# Nanobody variants against a peptidase C39 domain-containing protein

The nanobody covers a mixed surface on its target, a peptidase C39 domain-containing protein. Strands contribute hydrophobic side chains, a helix and its adjoining loop present aromatic rings, and charged residues lie alongside.

Target sequence: MTIKLQHQPDQITCVSACAAMLMDRPVEAVVDEFHDDFYNYFIELDSYLAKHGVKLERTLNRQFLEHGAVYVLLVPSLNSHAHFHQVLADTRGAEVKIYDPARKGTQRYVGPCQAVEPGETEIISWVIDYKVVKAPAIGVE

Starting nanobody (VHH) sequence: QLQLVESGGGLVQAGGSMRLSCAASRNSGRLAVGWHRQAPGKQRELVAKIYLGLTEYADSVKGRFTISRDNTKNTVYLQMNSLKVEDTAVYYCAASRFDGYPEYWGQGTQVTVSS

All structures and binding changes come from computational prediction of each variant's interface, and none is measured. Residues are numbered sequentially along each chain, without an antibody numbering scheme. Each step edits the reference, which is the best design up to that point.

## 1. L31I

Predicted affinity after L31I stands far above that of the starting design. This CDR1 residue rests against target Tyr41 as either leucine or isoleucine. Elsewhere, binder Leu46, Lys49 and Leu52 gain contacts with target Ala82, Phe84 and Leu74, respectively, while some CDR3 contacts lapse. The β-branched side chain may seat the loops differently, since the local contact alone does not explain the gain. L31I is carried forward.

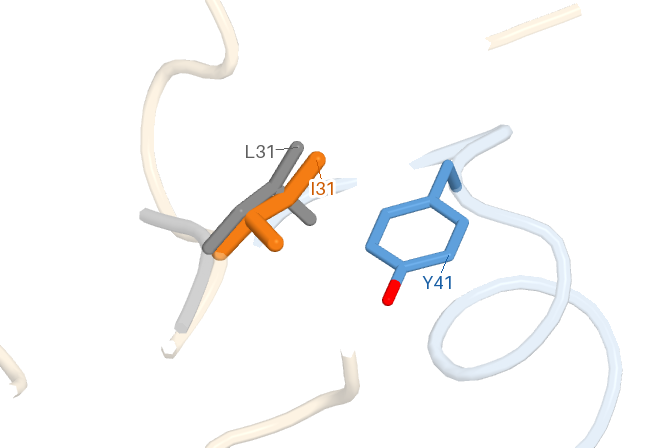
L31I beside target Tyr41, with the old side chain in gray, the new one in orange and the target residue in blue. Dashes in these pictures mark polar contacts in a single prediction; the text goes by what most predictions agree on, which may be fewer bonds.

## 2. Y104F

The predicted consequence of Y104F is preserved binding. Both rings lie against target Tyr41 from the end of CDR3, which suggests that the tyrosine hydroxyl adds little. The reference keeps Tyr104.

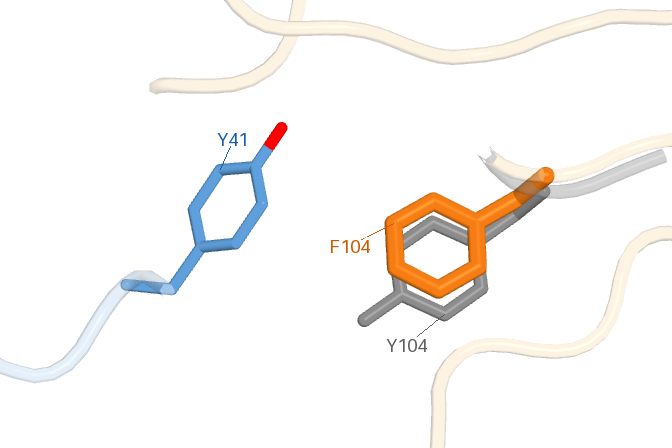
Y104F beside target Tyr41.

## 3. Y104R

With Y104R present, the binder's hold on the target is expected to loosen. Arginine still meets target Tyr41, but the pose shifts. Binder Leu46 leaves target Ala82, binder Lys49 and Tyr51 leave target Phe84, and binder Arg30 approaches the like charge of target Arg62. These changes plausibly outweigh the new contacts, which include a hydrogen bond from Arg30 to the backbone of target Asp129. The edit is dropped.

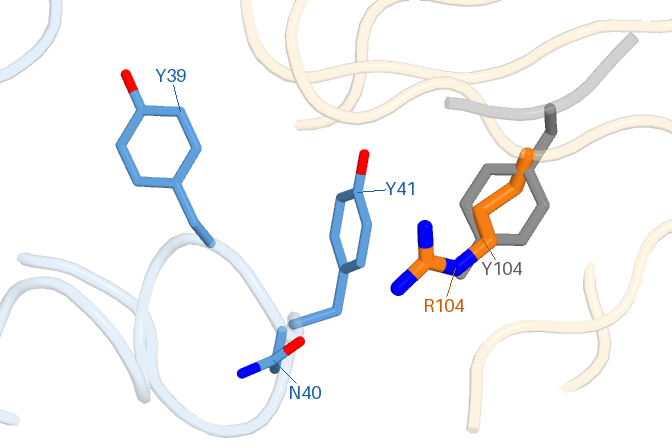
Y104R with target Tyr39, Asn40 and Tyr41.

## 4. R97P

In the R97P variant, modelled recognition of the target is far poorer than in the reference. Arg97 in CDR3 lies against target Phe38, Tyr39 and Tyr41 and forms a salt bridge with target Glu44. It also hydrogen-bonds to the Phe38 backbone and, through its own backbone, to Tyr41. Proline retains only contact with Tyr39. It has neither a polar side chain nor a backbone NH, and the lost hydrogen bonds are a likely cause. Arg97 stays.

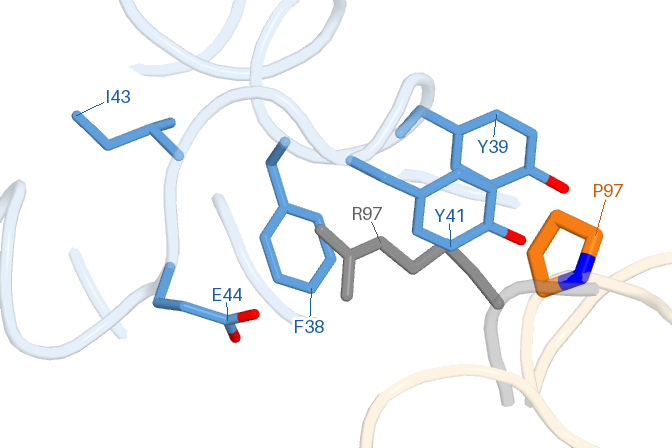
R97P with target Phe38, Tyr39, Tyr41 and Glu44.

## 5. Y101D

Modelling Y101D suggests better binding to the target. The CDR3 tyrosine hydrogen-bonds to target Gln11 and leans on target Ile12 and His83, whereas aspartate simply hydrogen-bonds to His83. New hydrogen bonds also join the binder's Gly100 backbone to His83 and binder Lys49 to the backbone of target Ala82. A short polar side chain may let the binder settle more closely against this target loop. Y101D joins the reference.

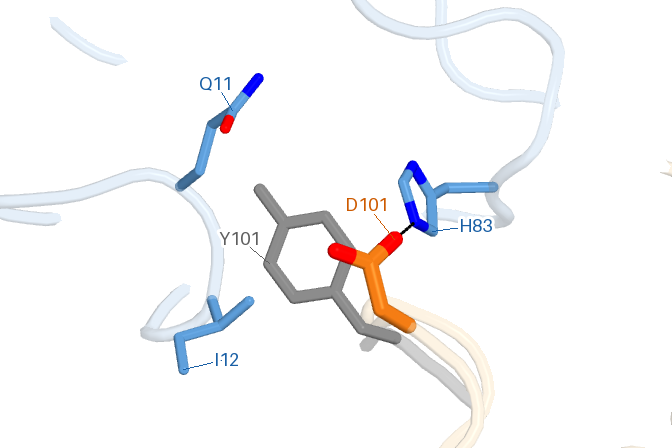
Y101D with target Gln11, Ile12 and His83.

## 6. L52R

Computed affinity after L52R is about level with that of the reference. The CDR2 residue trades hydrophobic contact with target Leu74 for salt bridges to target Glu44 and Asp129, close to the positive charge of target Arg58. Meanwhile, binder Arg30 switches its salt bridge from Asp129 to Glu44. Gains and losses appear to cancel, and Leu52 is retained.

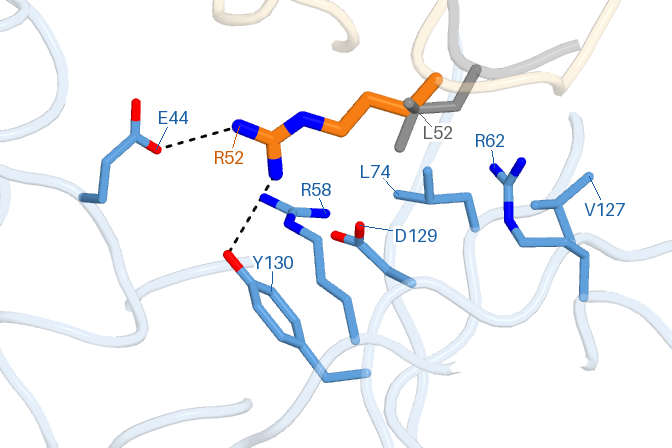
L52R with target Glu44, Arg58, Arg62, Leu74 and Asp129.

## 7. R97N

The expected consequence of R97N is essentially unchanged binding. Asparagine gives up the salt bridge to target Glu44 and the contacts with target Phe38, but it still touches target Tyr39 and Tyr41 and hydrogen-bonds to both, the former at its backbone. Binder Arg30 picks up a salt bridge to Glu44. Hydrogen bonding therefore seems to matter more than charge at this CDR3 position. The reference is unchanged.

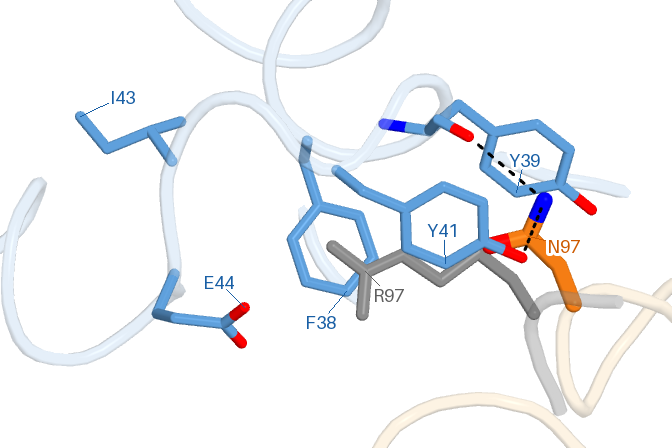
R97N with target Phe38, Tyr39, Tyr41 and Glu44.

## 8. E56I

Provided E56I is present, the binder's hold is predicted to tighten. Glutamate at this CDR2 position contacts only target Phe84, while isoleucine also covers target Ala82 and His83. A branched hydrocarbon probably suits the methyl group and rings here better than a carboxylate, which is costly to shield from water. The reference becomes L31I+E56I+Y101D.

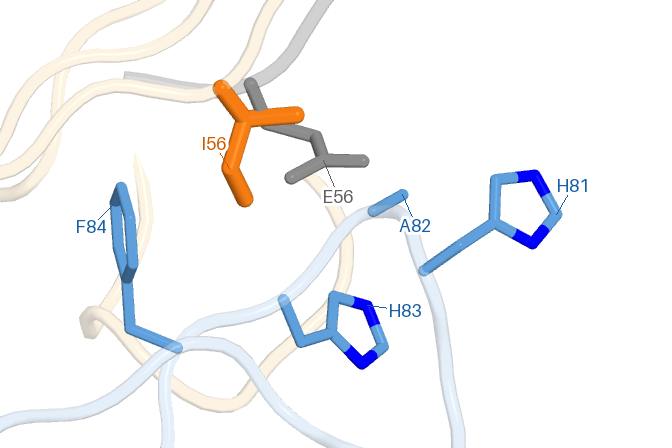
E56I with target His81, Ala82, His83 and Phe84.

## 9. T55I

In the T55I variant, predicted recognition roughly equals that of the reference. Threonine and isoleucine both only graze target Phe84 from CDR2, so the added hydrophobic surface apparently finds little to cover. Thr55 stays.

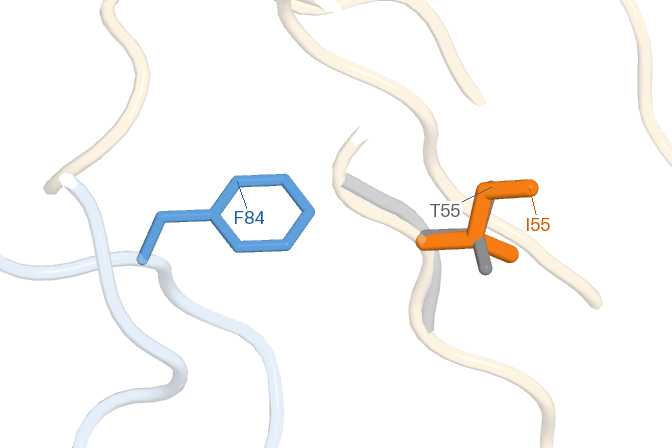
T55I near target Phe84.

## 10. K49N

The prediction for K49N suggests unchanged binding. Like lysine, asparagine at this CDR2 position hydrogen-bonds to the backbone of target Ala82 and rests on target Phe84, so the positive charge seems dispensable. New contacts from binder Ala32 to Phe84 and from binder Ile56 to target Pro76 bring no clear benefit. The reference keeps Lys49.

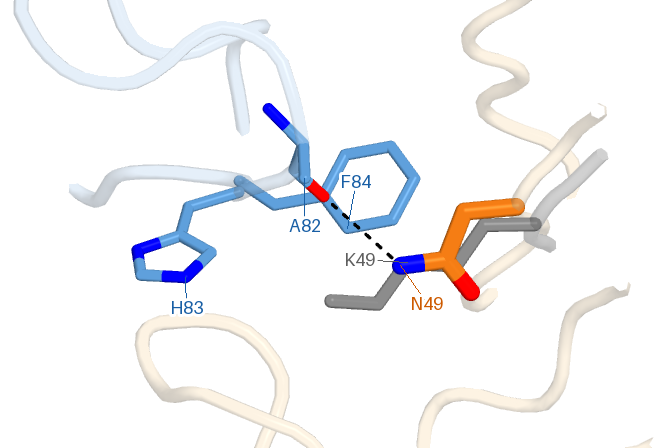
K49N with target Ala82, His83 and Phe84.

## 11. Y104R

Modelled affinity after Y104R, now made on L31I+E56I+Y101D, stands about level with that of the reference. Here binder Tyr104 only brushes target Tyr41, and arginine makes no lasting contact. The same edit is unfavorable in step 3, where the tyrosine is more engaged and the pose shifts, so its effect appears to depend on the rest of the interface. It is not adopted.

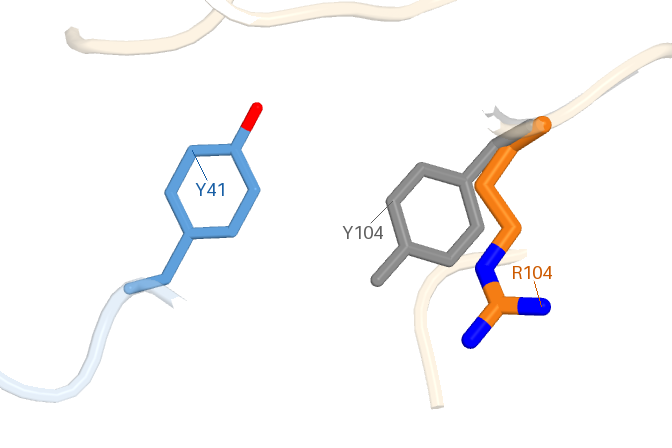
Y104R near target Tyr41.

## 12. T55N

The computed consequence of T55N is preserved binding. Asparagine skims target Phe84 much as threonine does, and binder Leu54 loses contact with target Pro76 at no evident cost. With both polar and hydrophobic replacements tolerated, binder position 55 looks peripheral. The reference stands.

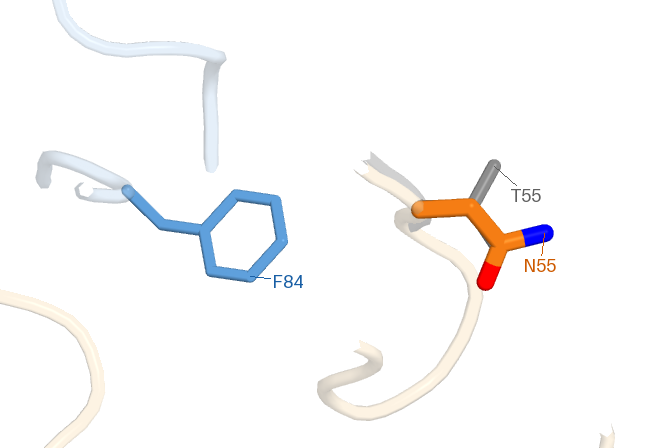
T55N near target Phe84.

## 13. G100F

With G100F present, the binder's hold is expected to loosen sharply. The backbone of Gly100 in CDR3 hydrogen-bonds to target Tyr39 and His83, linking two parts of the site. Phenylalanine loses both bonds and instead presses on target Ile12 and Tyr39. Glycine probably permits a close approach or a backbone shape that a bulky residue cannot match. Gly100 is retained.

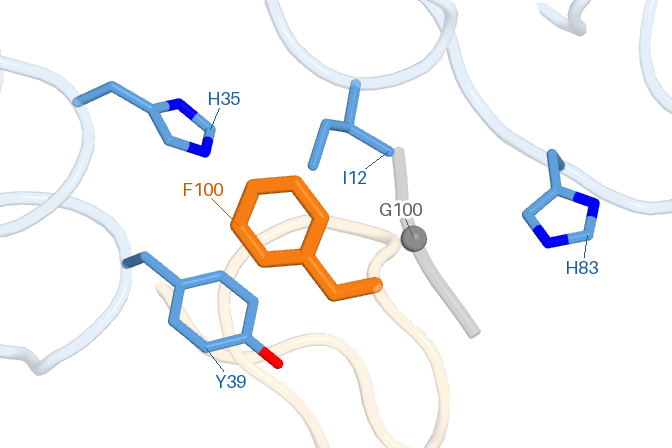
G100F with target Ile12, His35, Tyr39 and His83.

## 14. D99G

In the D99G variant, predicted recognition is poorer than in the reference. Asp99 in CDR3 sits against target Ile12 and Cys14 and hydrogen-bonds to target Tyr39. Glycine loses these contacts and takes over the backbone hydrogen bond to target Phe84 from binder Phe98. The missing side chain and a more flexible, rearranged loop may both contribute. The edit is dropped.

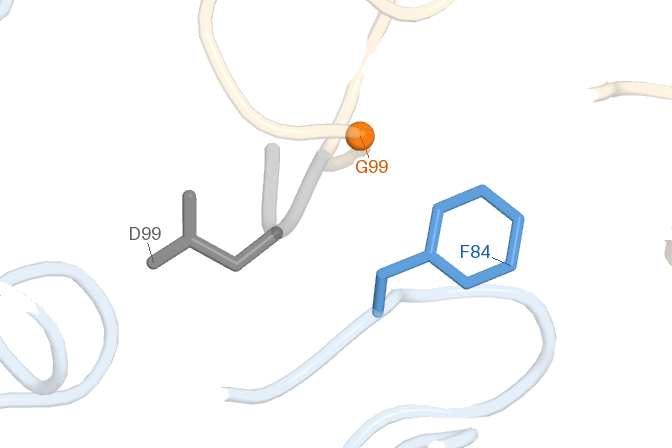
D99G near target Phe84, with the old binder laid onto the new pose.

## 15. R97F

Modelling R97F suggests much poorer binding. Phenylalanine still contacts target Phe38, Tyr39 and Tyr41, but arginine's hydrogen bonds and salt bridge are gone. Binder Arg30 also leaves target Asp129 and Tyr130 for Phe38 and Tyr41. Taken with the proline and asparagine variants, this implies that packing without hydrogen bonds is insufficient at binder position 97. The reference keeps Arg97.

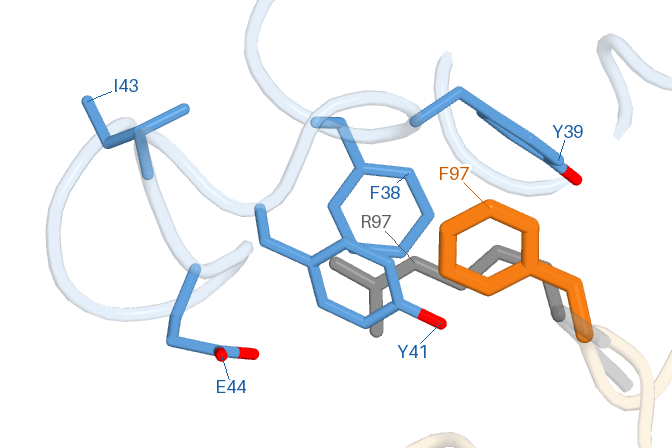
R97F with target Phe38, Tyr39, Tyr41 and Glu44.

## The final design and what the target favors

The best design in the series is L31I+E56I+Y101D. Its predicted binding is far better than that of the starting design, and its interface is modelled with confidence.

Final sequence: QLQLVESGGGLVQAGGSMRLSCAASRNSGRIAVGWHRQAPGKQRELVAKIYLGLTIYADSVKGRFTISRDNTKNTVYLQMNSLKVEDTAVYYCAASRFDGDPEYWGQGTQVTVSS

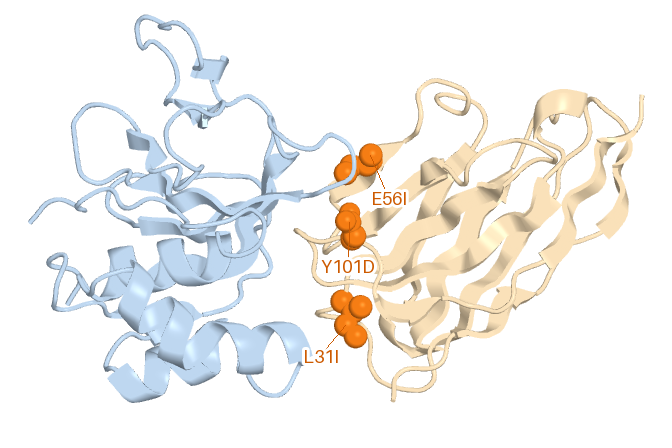
The whole final complex, with the target in pale blue, the binder in pale orange and the side chains that differ from the start as orange spheres.

The predictions favor a CDR3 that hydrogen-bonds to the target around Tyr39, Tyr41 and His83. In the binder, this means arginine or asparagine at 97, aspartate at 99, glycine at 100 and aspartate in preference to tyrosine at 101. Binder Phe98, which is never varied, lies against target Val15, Leu74 and the strand from Phe84 to Gln86.

Outside CDR3, the predictions favor isoleucine at binder position 31, against target Tyr41, and at position 56, against target Ala82, His83 and Phe84. Binder Tyr51 and Leu54, also unvaried, add hydrophobic cover over target Leu74 and Phe84. Binder positions 49, 52 and 55 accept the replacements tried without clear gain, and position 104 takes either phenylalanine or tyrosine, with arginine tolerated in only one of two backgrounds.

The changes to avoid are those predicted to strip CDR3 of its hydrogen bonds: proline or phenylalanine at 97, removal of the side chain at 99, and a bulky ring at 100.